# Reshaping a minibinder for a Bacteroidales superoxide dismutase

The target, a Bacteroidales superoxide dismutase: MSLSHIALSLYAAGALANTQPVNGKFELLTLPYETSALEPVIGAKTVEIHHGKHLNTYVTNLNNLLPGSGFEGMSLEEIVEKSEGGIFNNAGQLLNHNLYFTQFAAPNPERKPVGKLAAAIDSQYGSFDTFKQEFQQKGATLFGSGWVWLSTDKEGKLVITQEANGSNPIRQGLKPLMGIDVWEHAYYLDYQNRRPDHLAAVWQIIDWNVVEARYASK

The starting binder, 69 residues long: QSDADRAFDAYQQARNDIGDRFGFRADSSDPEGREAYDYTRRAFLRYLEELRREDEDDDGSSRRRRRRR

Co-folded model of the target and the binder:
């Protein structure tokens, strides 16, 4: 087992570990990189606020709502699948952001799918470029605020979904692989009203080894 | 509580209200949905403006006073 496979496995486990409560509470994800590591694709101030304010608030709100709710002790995924109202709104965003922040690495214009995921993308979409175009179109046309997700269905087939607000594909029985936040707080400091520019730029920072590991996991 | 903190709280409340009122539907034909997202967007933009003003005050080496409405 190579060092990169060990590091990737530990990285994914770290993200998954944040999906299990400790003494009935969820913890704020520790960023796996400095806040400036994704510049200029996502600005340091955006990462600082997005993680330190927005994500932190979802964690705090969820922890405040869980006592007496019937969801105490459940994994984050179970809560997202089963809950409603404020618990779901905060749990969904927590899951979304934990997956979001752990899928990135420093900008590199040569980033592309790897392994069996690359083959699946080519087979199903024709090319990585065609896949990117469809993903970007889904993110750009999502009304209001939310997320665009690449996922697999129960048969392992790739699907791109628009998820309103704090929803996550797990709610529909899908396995989320890679998602982009299109809430204004994710891009407005860097791109203002130009959501399409945000969506076009993020490909430079997708760590396809993480996404492939998610694709291969059960 | 600073003006930026108040604006952030207002944004959080608007965001929570969207989740509570509309769940996970996005429907551009829904006047109440469109108005709620517009309000939430404006609340977030207000927060960004207060952050910008806070940064200007810090650069000016003065922390004595925040602008009031």

The binder meets the target with two helices and the loop between them. Helix 1 lies against target Lys53, His54, Thr57 and Tyr58, and reaches Trp183 and His185. The loop covers target Phe88, Phe143, Asn165 and Ser167. Helix 2 runs from target Phe143, past the acidic Glu184, to a hydrophobic patch formed by Ile49, Tyr188 and Leu189.

All the complexes here are computed models, and every outcome is a prediction drawn from them, not a measurement. Each trial makes one or more swaps in the current lead, initially the starting binder.

## Trial 1

Asp20→Ser, Arg41→Tyr, Phe44→Glu and Tyr47→Val come together. Asp20, on helix 1, grazes target Gly85, Gly86 and Asn89. On helix 2, Arg41 forms a salt bridge with target Glu184, Phe44 rests on target His54, Glu184 and His185, and Tyr47 on target Ile49.

Predicted engagement is sharply reduced, and the swaps are dropped. No reliable pose emerges. Removing a positive charge and adding a negative one beside target Glu184 is plausibly costly, though no swap is isolated.

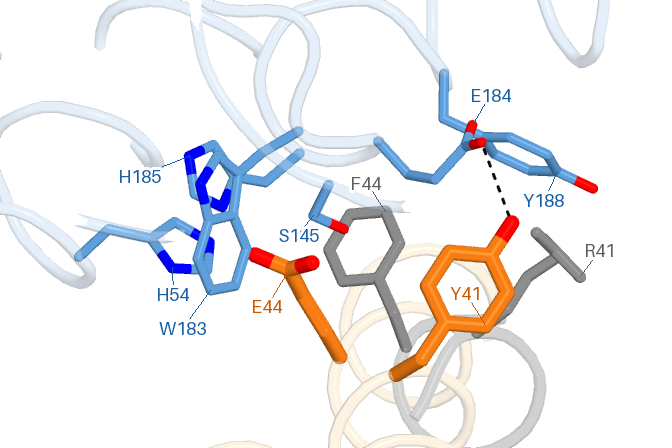
Phe44→Glu and Arg41→Tyr near target His54, Glu184, His185 and Tyr188, with old side chains gray, new ones orange and target residues blue. Dashes in these pictures mark polar contacts in a single prediction; a bond that most other predictions lack is treated as absent in the text.

## Trial 2

Phe44→Tyr adds a hydroxyl to the ring lying against target His54, Glu184 and His185. Predicted binding drops, so Phe44 stays. The variant cannot be placed with confidence, but this spot may lack room or a partner for a polar group.

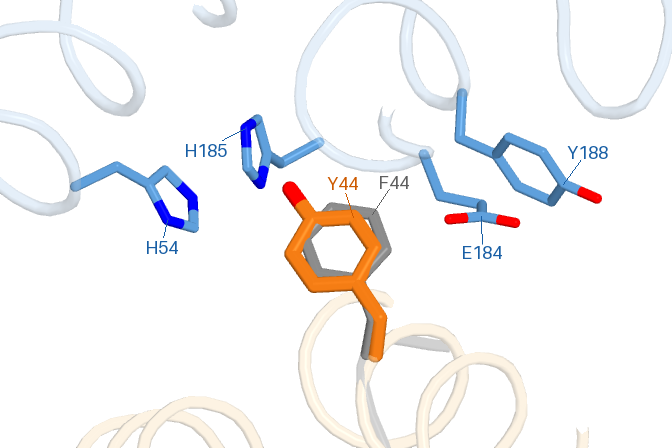
Phe44→Tyr beside target His54, Glu184, His185 and Tyr188.

## Trial 3

Ile18→Val shortens a helix 1 side chain that only brushes target Asn165. The swap decreases predicted affinity and is discarded. There is no dependable pose, and so light a contact does not explain the loss.

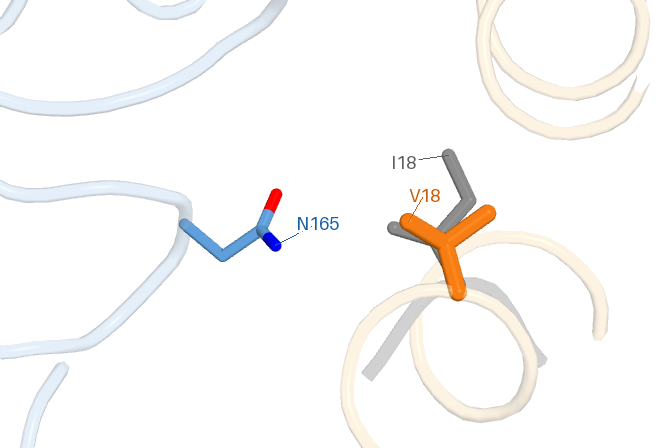
Ile18→Val beside target Asn165.

## Trial 4

This trial combines Phe8→Leu, Arg15→Asn and Ile18→Arg on helix 1 with Arg34→Pro on helix 2. Phe8 lies on target Lys53 and His54, while Arg15 hydrogen-bonds to target Tyr58 and leans on Trp183. Ile18 skims target Asn165, and Arg34 meets target Phe143.

The target is expected to find this a much looser partner, so the current lead stands. With no trustworthy pose, lost packing and a proline disturbing helix 2 are only candidate causes.

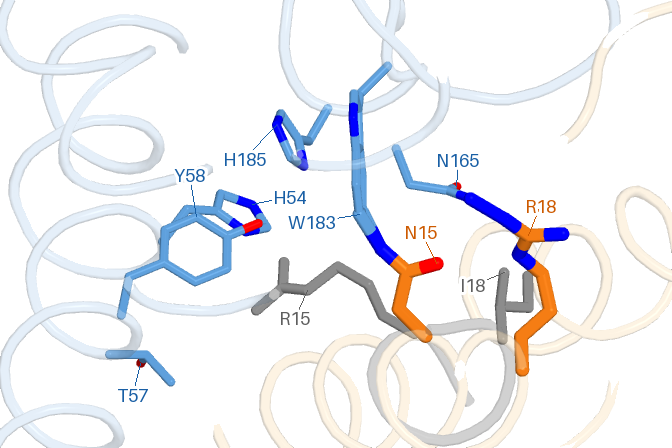
Arg15→Asn and Ile18→Arg near target Tyr58, Asn165 and Trp183.

## Trial 5

Tyr37→Arg replaces a helix 2 residue that covers target Phe143, Gly144 and Ser145 and hydrogen-bonds to Asn165. Modelled engagement falls far below the current lead's, and Tyr37 is kept. No pose is convincing; a flexible, charged chain probably cannot replace a flat ring against this target loop.

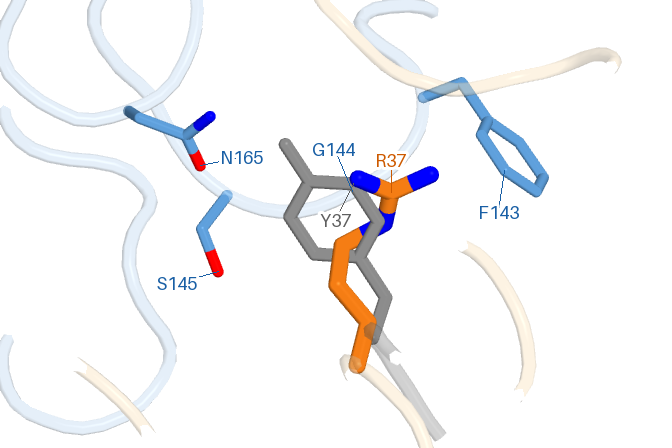
Tyr37→Arg at target Phe143, Gly144, Ser145 and Asn165.

## Trial 6

Arg25→Ile and Ala26→Trp in the loop join Tyr37→Asp and Phe44→Tyr. Arg25 lightly touches target Ala164 and Asn165, and Ala26 target Phe143 and Ala164. Tyr37 covers the target's Phe143 loop, and Phe44 its His54, Glu184 and His185.

Computed binding drops steeply, and nothing is retained. The binder has no clear placement. Phe44→Tyr was already unfavorable alone, and losing the Tyr37 ring likely adds to the cost.

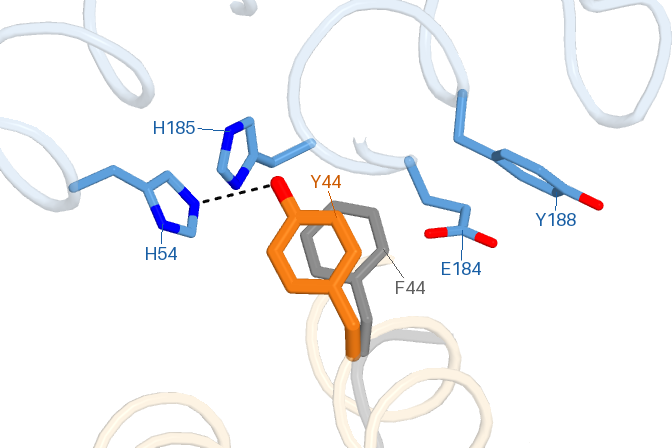
Phe44→Tyr among target His54, Glu184, His185 and Tyr188.

## Trial 7

Tyr37→Phe removes only the hydroxyl from the residue that lies along target Phe143 to Ser145 and bonds to Asn165. This greatly decreases predicted affinity, and Tyr37 remains. The pose is uncertain, but together with trial 5 the result suggests that both the ring and its polar tip matter.

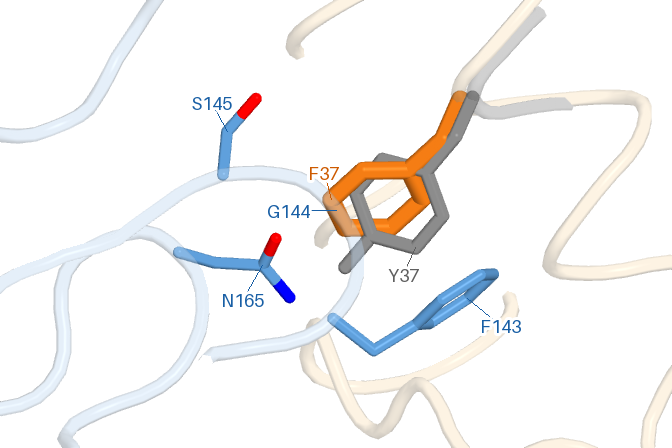
Tyr37→Phe, laid onto the earlier design's pose, with target Phe143, Gly144, Ser145 and Asn165.

## Trial 8

Ile18→Gln puts an amide where isoleucine scarcely reaches target Asn165. The target is predicted to find this a far tighter partner, and it becomes the current lead.

Gln18 hydrogen-bonds to target Ser145 and Asn165 and rests against Trp183. Its reach and polar end probably satisfy groups that neither isoleucine nor valine can bond with.

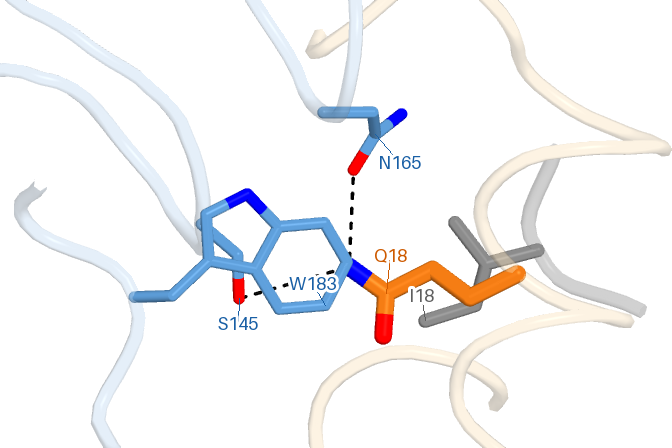
Ile18→Gln with target Ser145, Asn165 and Trp183.

## Trial 9

The swaps are Phe8→Leu, Gln18→Tyr, Asp20→Ser and Ala26→Glu. In the current lead, Phe8 sits on target Lys53 and His54, Gln18 bonds to target Ser145 and Asn165, Asp20 bonds to target Asn89, and Ala26 grazes target Phe143 and Ala164.

Predicted engagement is reduced, and the set is discarded. Leu8 loses target His54, Tyr18 keeps target Asn165 and Trp183 but loses Ser145, Ser20 merely brushes target Asn89, and Glu26 finds no steady partner. New hydrogen bonds, from binder Gln12 to the target's Lys53 backbone and from binder Asn16 to target Asn89 and Asn90, apparently do not compensate.

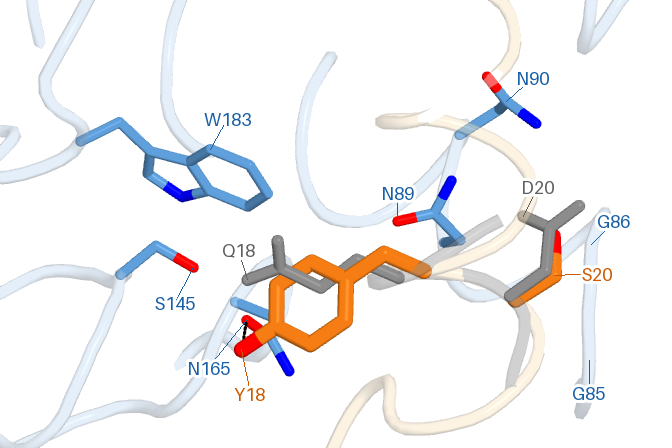
Gln18→Tyr and Asp20→Ser near target Asn89, Ser145, Asn165 and Trp183.

## Trial 10

Arg15→Met, Phe24→Thr, Ser28→Pro and Tyr47→Phe span the interface. Arg15 bonds to target Tyr58 and lies against it and Trp183. In the loop, Phe24 meets target Phe88 and Ser28 target Phe143, while Tyr47 now only skims target Ile49 and Lys53.

Predicted binding rises, and all four swaps pass into the current lead. Met15 nestles against target Trp183 and His185, Thr24 against target Phe88 and Ser167, Pro28 against target Phe143, and Phe47 against target Ile49. Binder Gln12 gains a hydrogen bond to target His54, and target Glu184 trades its contacts with binder Tyr37 for a renewed salt bridge with binder Arg41. Better nonpolar matching may outweigh the lost Tyr58 bond, but no single swap can be credited.

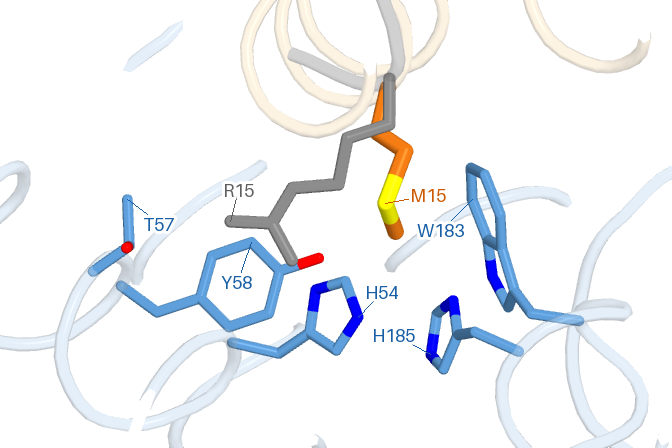
Arg15→Met near target Tyr58, Trp183 and His185.

## Trial 11

Next come Phe8→Trp, Asn16→Asp, Thr24→Pro and Arg41→Leu. Phe8 contacts target Lys53 and His54, and Asn16 sits loosely near target Tyr58 and Asn89. Thr24 meets target Phe88 and Ser167, and Arg41 pairs with target Glu184.

Introducing these greatly decreases computed affinity, so none is kept. Trp8 retains the same partners, while Asp16 and Pro24 make only glancing contact. Leu41 touches target Glu184 and Tyr188 but cannot form a salt bridge. A hydrocarbon against that carboxylate may contribute, as may binder Gln12 losing its bond to target His54.

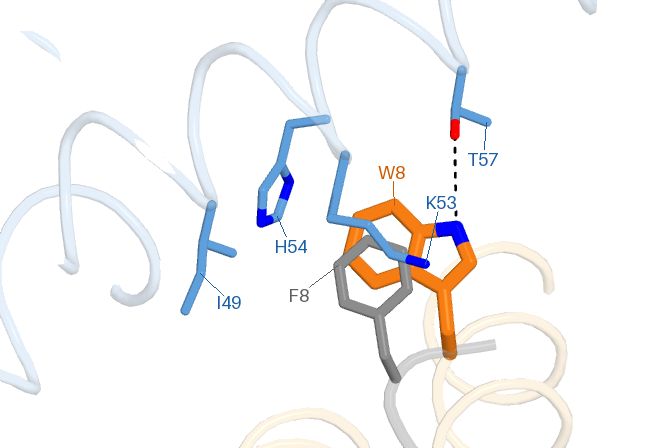
Phe8→Trp with target Ile49, Lys53, His54 and Thr57.

## Trial 12

Gln12→Val, Gly19→Met, Asp20→Asn and Phe22→Ser all fall on helix 1. Gln12 bonds to target His54 and rests on Thr57, and Asp20 bonds to target Asn89. Gly19 grazes target Asn89 and Asn165, and Phe22 just the latter.

The target is expected to find this an essentially unchanged partner, and the current lead stays. Val12 keeps only target Thr57, Met19 lies against target Asn89, Asn165 and Trp183, Asn20 preserves its bond, and Ser22 bonds to target Asn165. These gains may be offset by losing the bond to target His54 and binder Arg41's salt bridge.

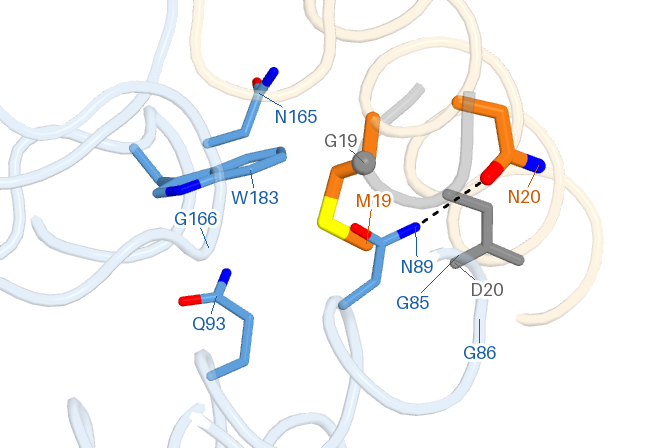
Gly19→Met and Asp20→Asn near target Asn89, Asn165 and Trp183.

## Trial 13

Gln12→Asp puts a shorter, acidic residue at the contact with target His54 and Thr57. Modelled engagement is reduced, so Gln12 stays.

Asp12 still touches target Thr57 but no longer bonds to His54, and binder Arg41 lets go of target Glu184. Similar losses accompanied valine in trial 12, so either the other swaps compensated there or the negative charge carries its own cost.

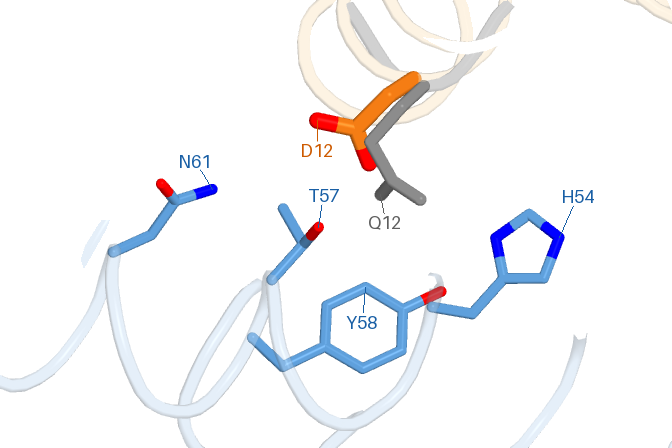
Gln12→Asp with target His54, Thr57, Tyr58 and Asn61.

## Trial 14

Gln12→Glu, Met15→Lys, Thr24→Pro and Pro28→Lys are tried together. Gln12 contacts target His54 and Thr57, Met15 target Trp183 and His185, Thr24 target Phe88 and Ser167, and Pro28 target Phe143.

Predicted binding drops, and the swaps are set aside. Glu12 and Lys28 keep their predecessors' partners, Lys15 exchanges target His185 for a bond to Tyr58, and Pro24 sits more loosely. Binder Arg41's salt bridge also disappears. Any of these changes could contribute.

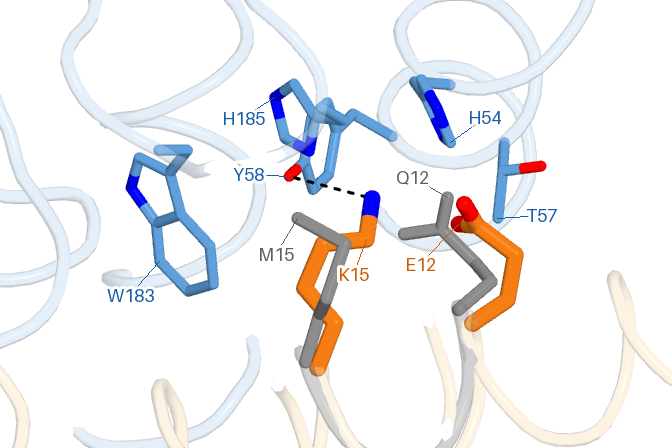
Met15→Lys and Gln12→Glu near target His54, Thr57, Tyr58 and Trp183.

## Trial 15

This set is Tyr11→Asn, Ala26→Glu, Arg41→Lys and Phe44→Tyr. Tyr11, on helix 1, lies against target His54 and His185 and bonds to the latter. Ala26 brushes target Phe143 and Ala164, Arg41 pairs with target Glu184, and Phe44 covers target Glu184, His185 and Tyr188.

The swaps greatly decrease predicted affinity and are dropped. No reliable pose results. Disturbing both rings around target His185 is a plausible cause, though only Phe44→Tyr has been tested alone.

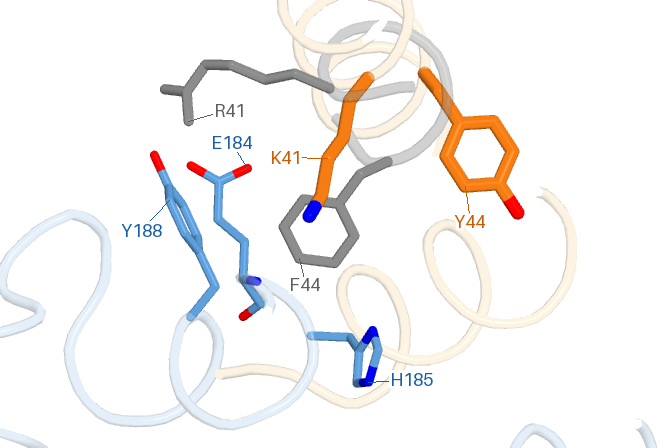
Phe44→Tyr and Arg41→Lys, laid onto the earlier design's pose, with target Glu184, His185 and Tyr188.

## Trial 16

Asp55→Glu lengthens a helix 2 side chain that only just reaches target Lys45. The target is predicted to find this much the same partner, and Asp55 stays. Glu55 makes no lasting contact, suggesting a peripheral position.

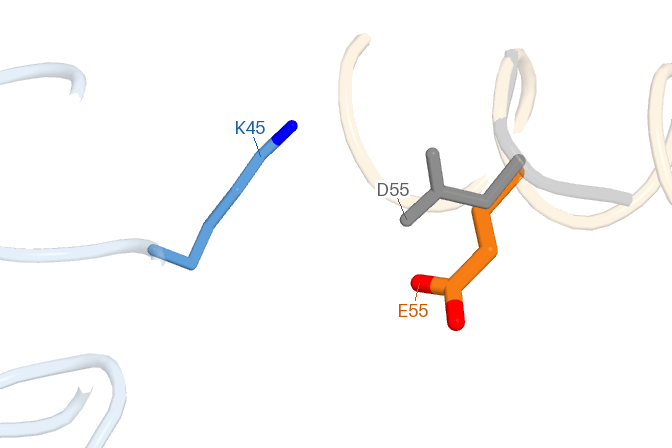
Asp55→Glu beside target Lys45.

## What this target wants

The best design overall comes from trial 10: QSDADRAFDAYQQAMNDQGDRFGTRADPSDPEGREAYDYTRRAFLRFLEELRREDEDDDGSSRRRRRRR

It carries Ile18→Gln, Arg15→Met, Phe24→Thr, Ser28→Pro and Tyr47→Phe. Its interface is modelled with confidence, and its predicted binding is far better than the starting binder's.

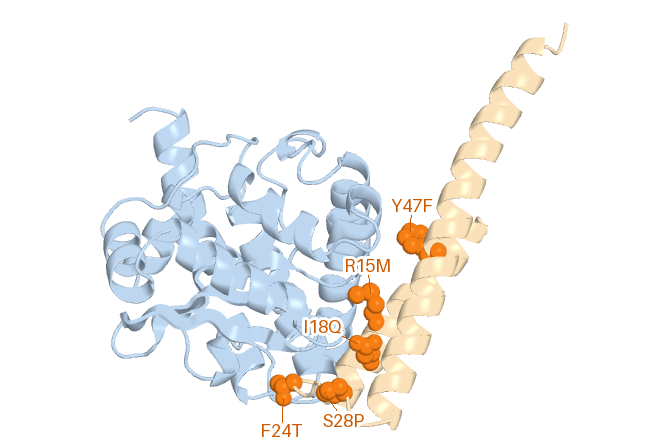
The whole final complex, target pale blue and binder pale orange, with side chains that differ from the start as orange spheres.

The predictions most clearly favor glutamine at binder position 18, within hydrogen-bonding reach of target Ser145 and Asn165. Single swaps also support tyrosine at 37 against target Gly144, although its hydrogen bonding varies between models. They likewise support phenylalanine at 44 by target His185, and glutamine over aspartate at 12 by target His54.

Evidence from combined swaps is less direct. It favors Met15, Thr24, Pro28 and Phe47 as a group, along with keeping binder Tyr11 against the target's histidines and binder Arg41 opposite target Glu184. Binder Leu45 and Leu48 cover the target's Tyr188 patch but remain untested.

The predictions argue against replacing Tyr37, adding a hydroxyl at 44 or shortening residue 18, and more tentatively against proline at 24 or an acid at 12. Overall, they favor nonpolar side chains on the target's rings and well-placed polar partners for its serine, asparagines and glutamate.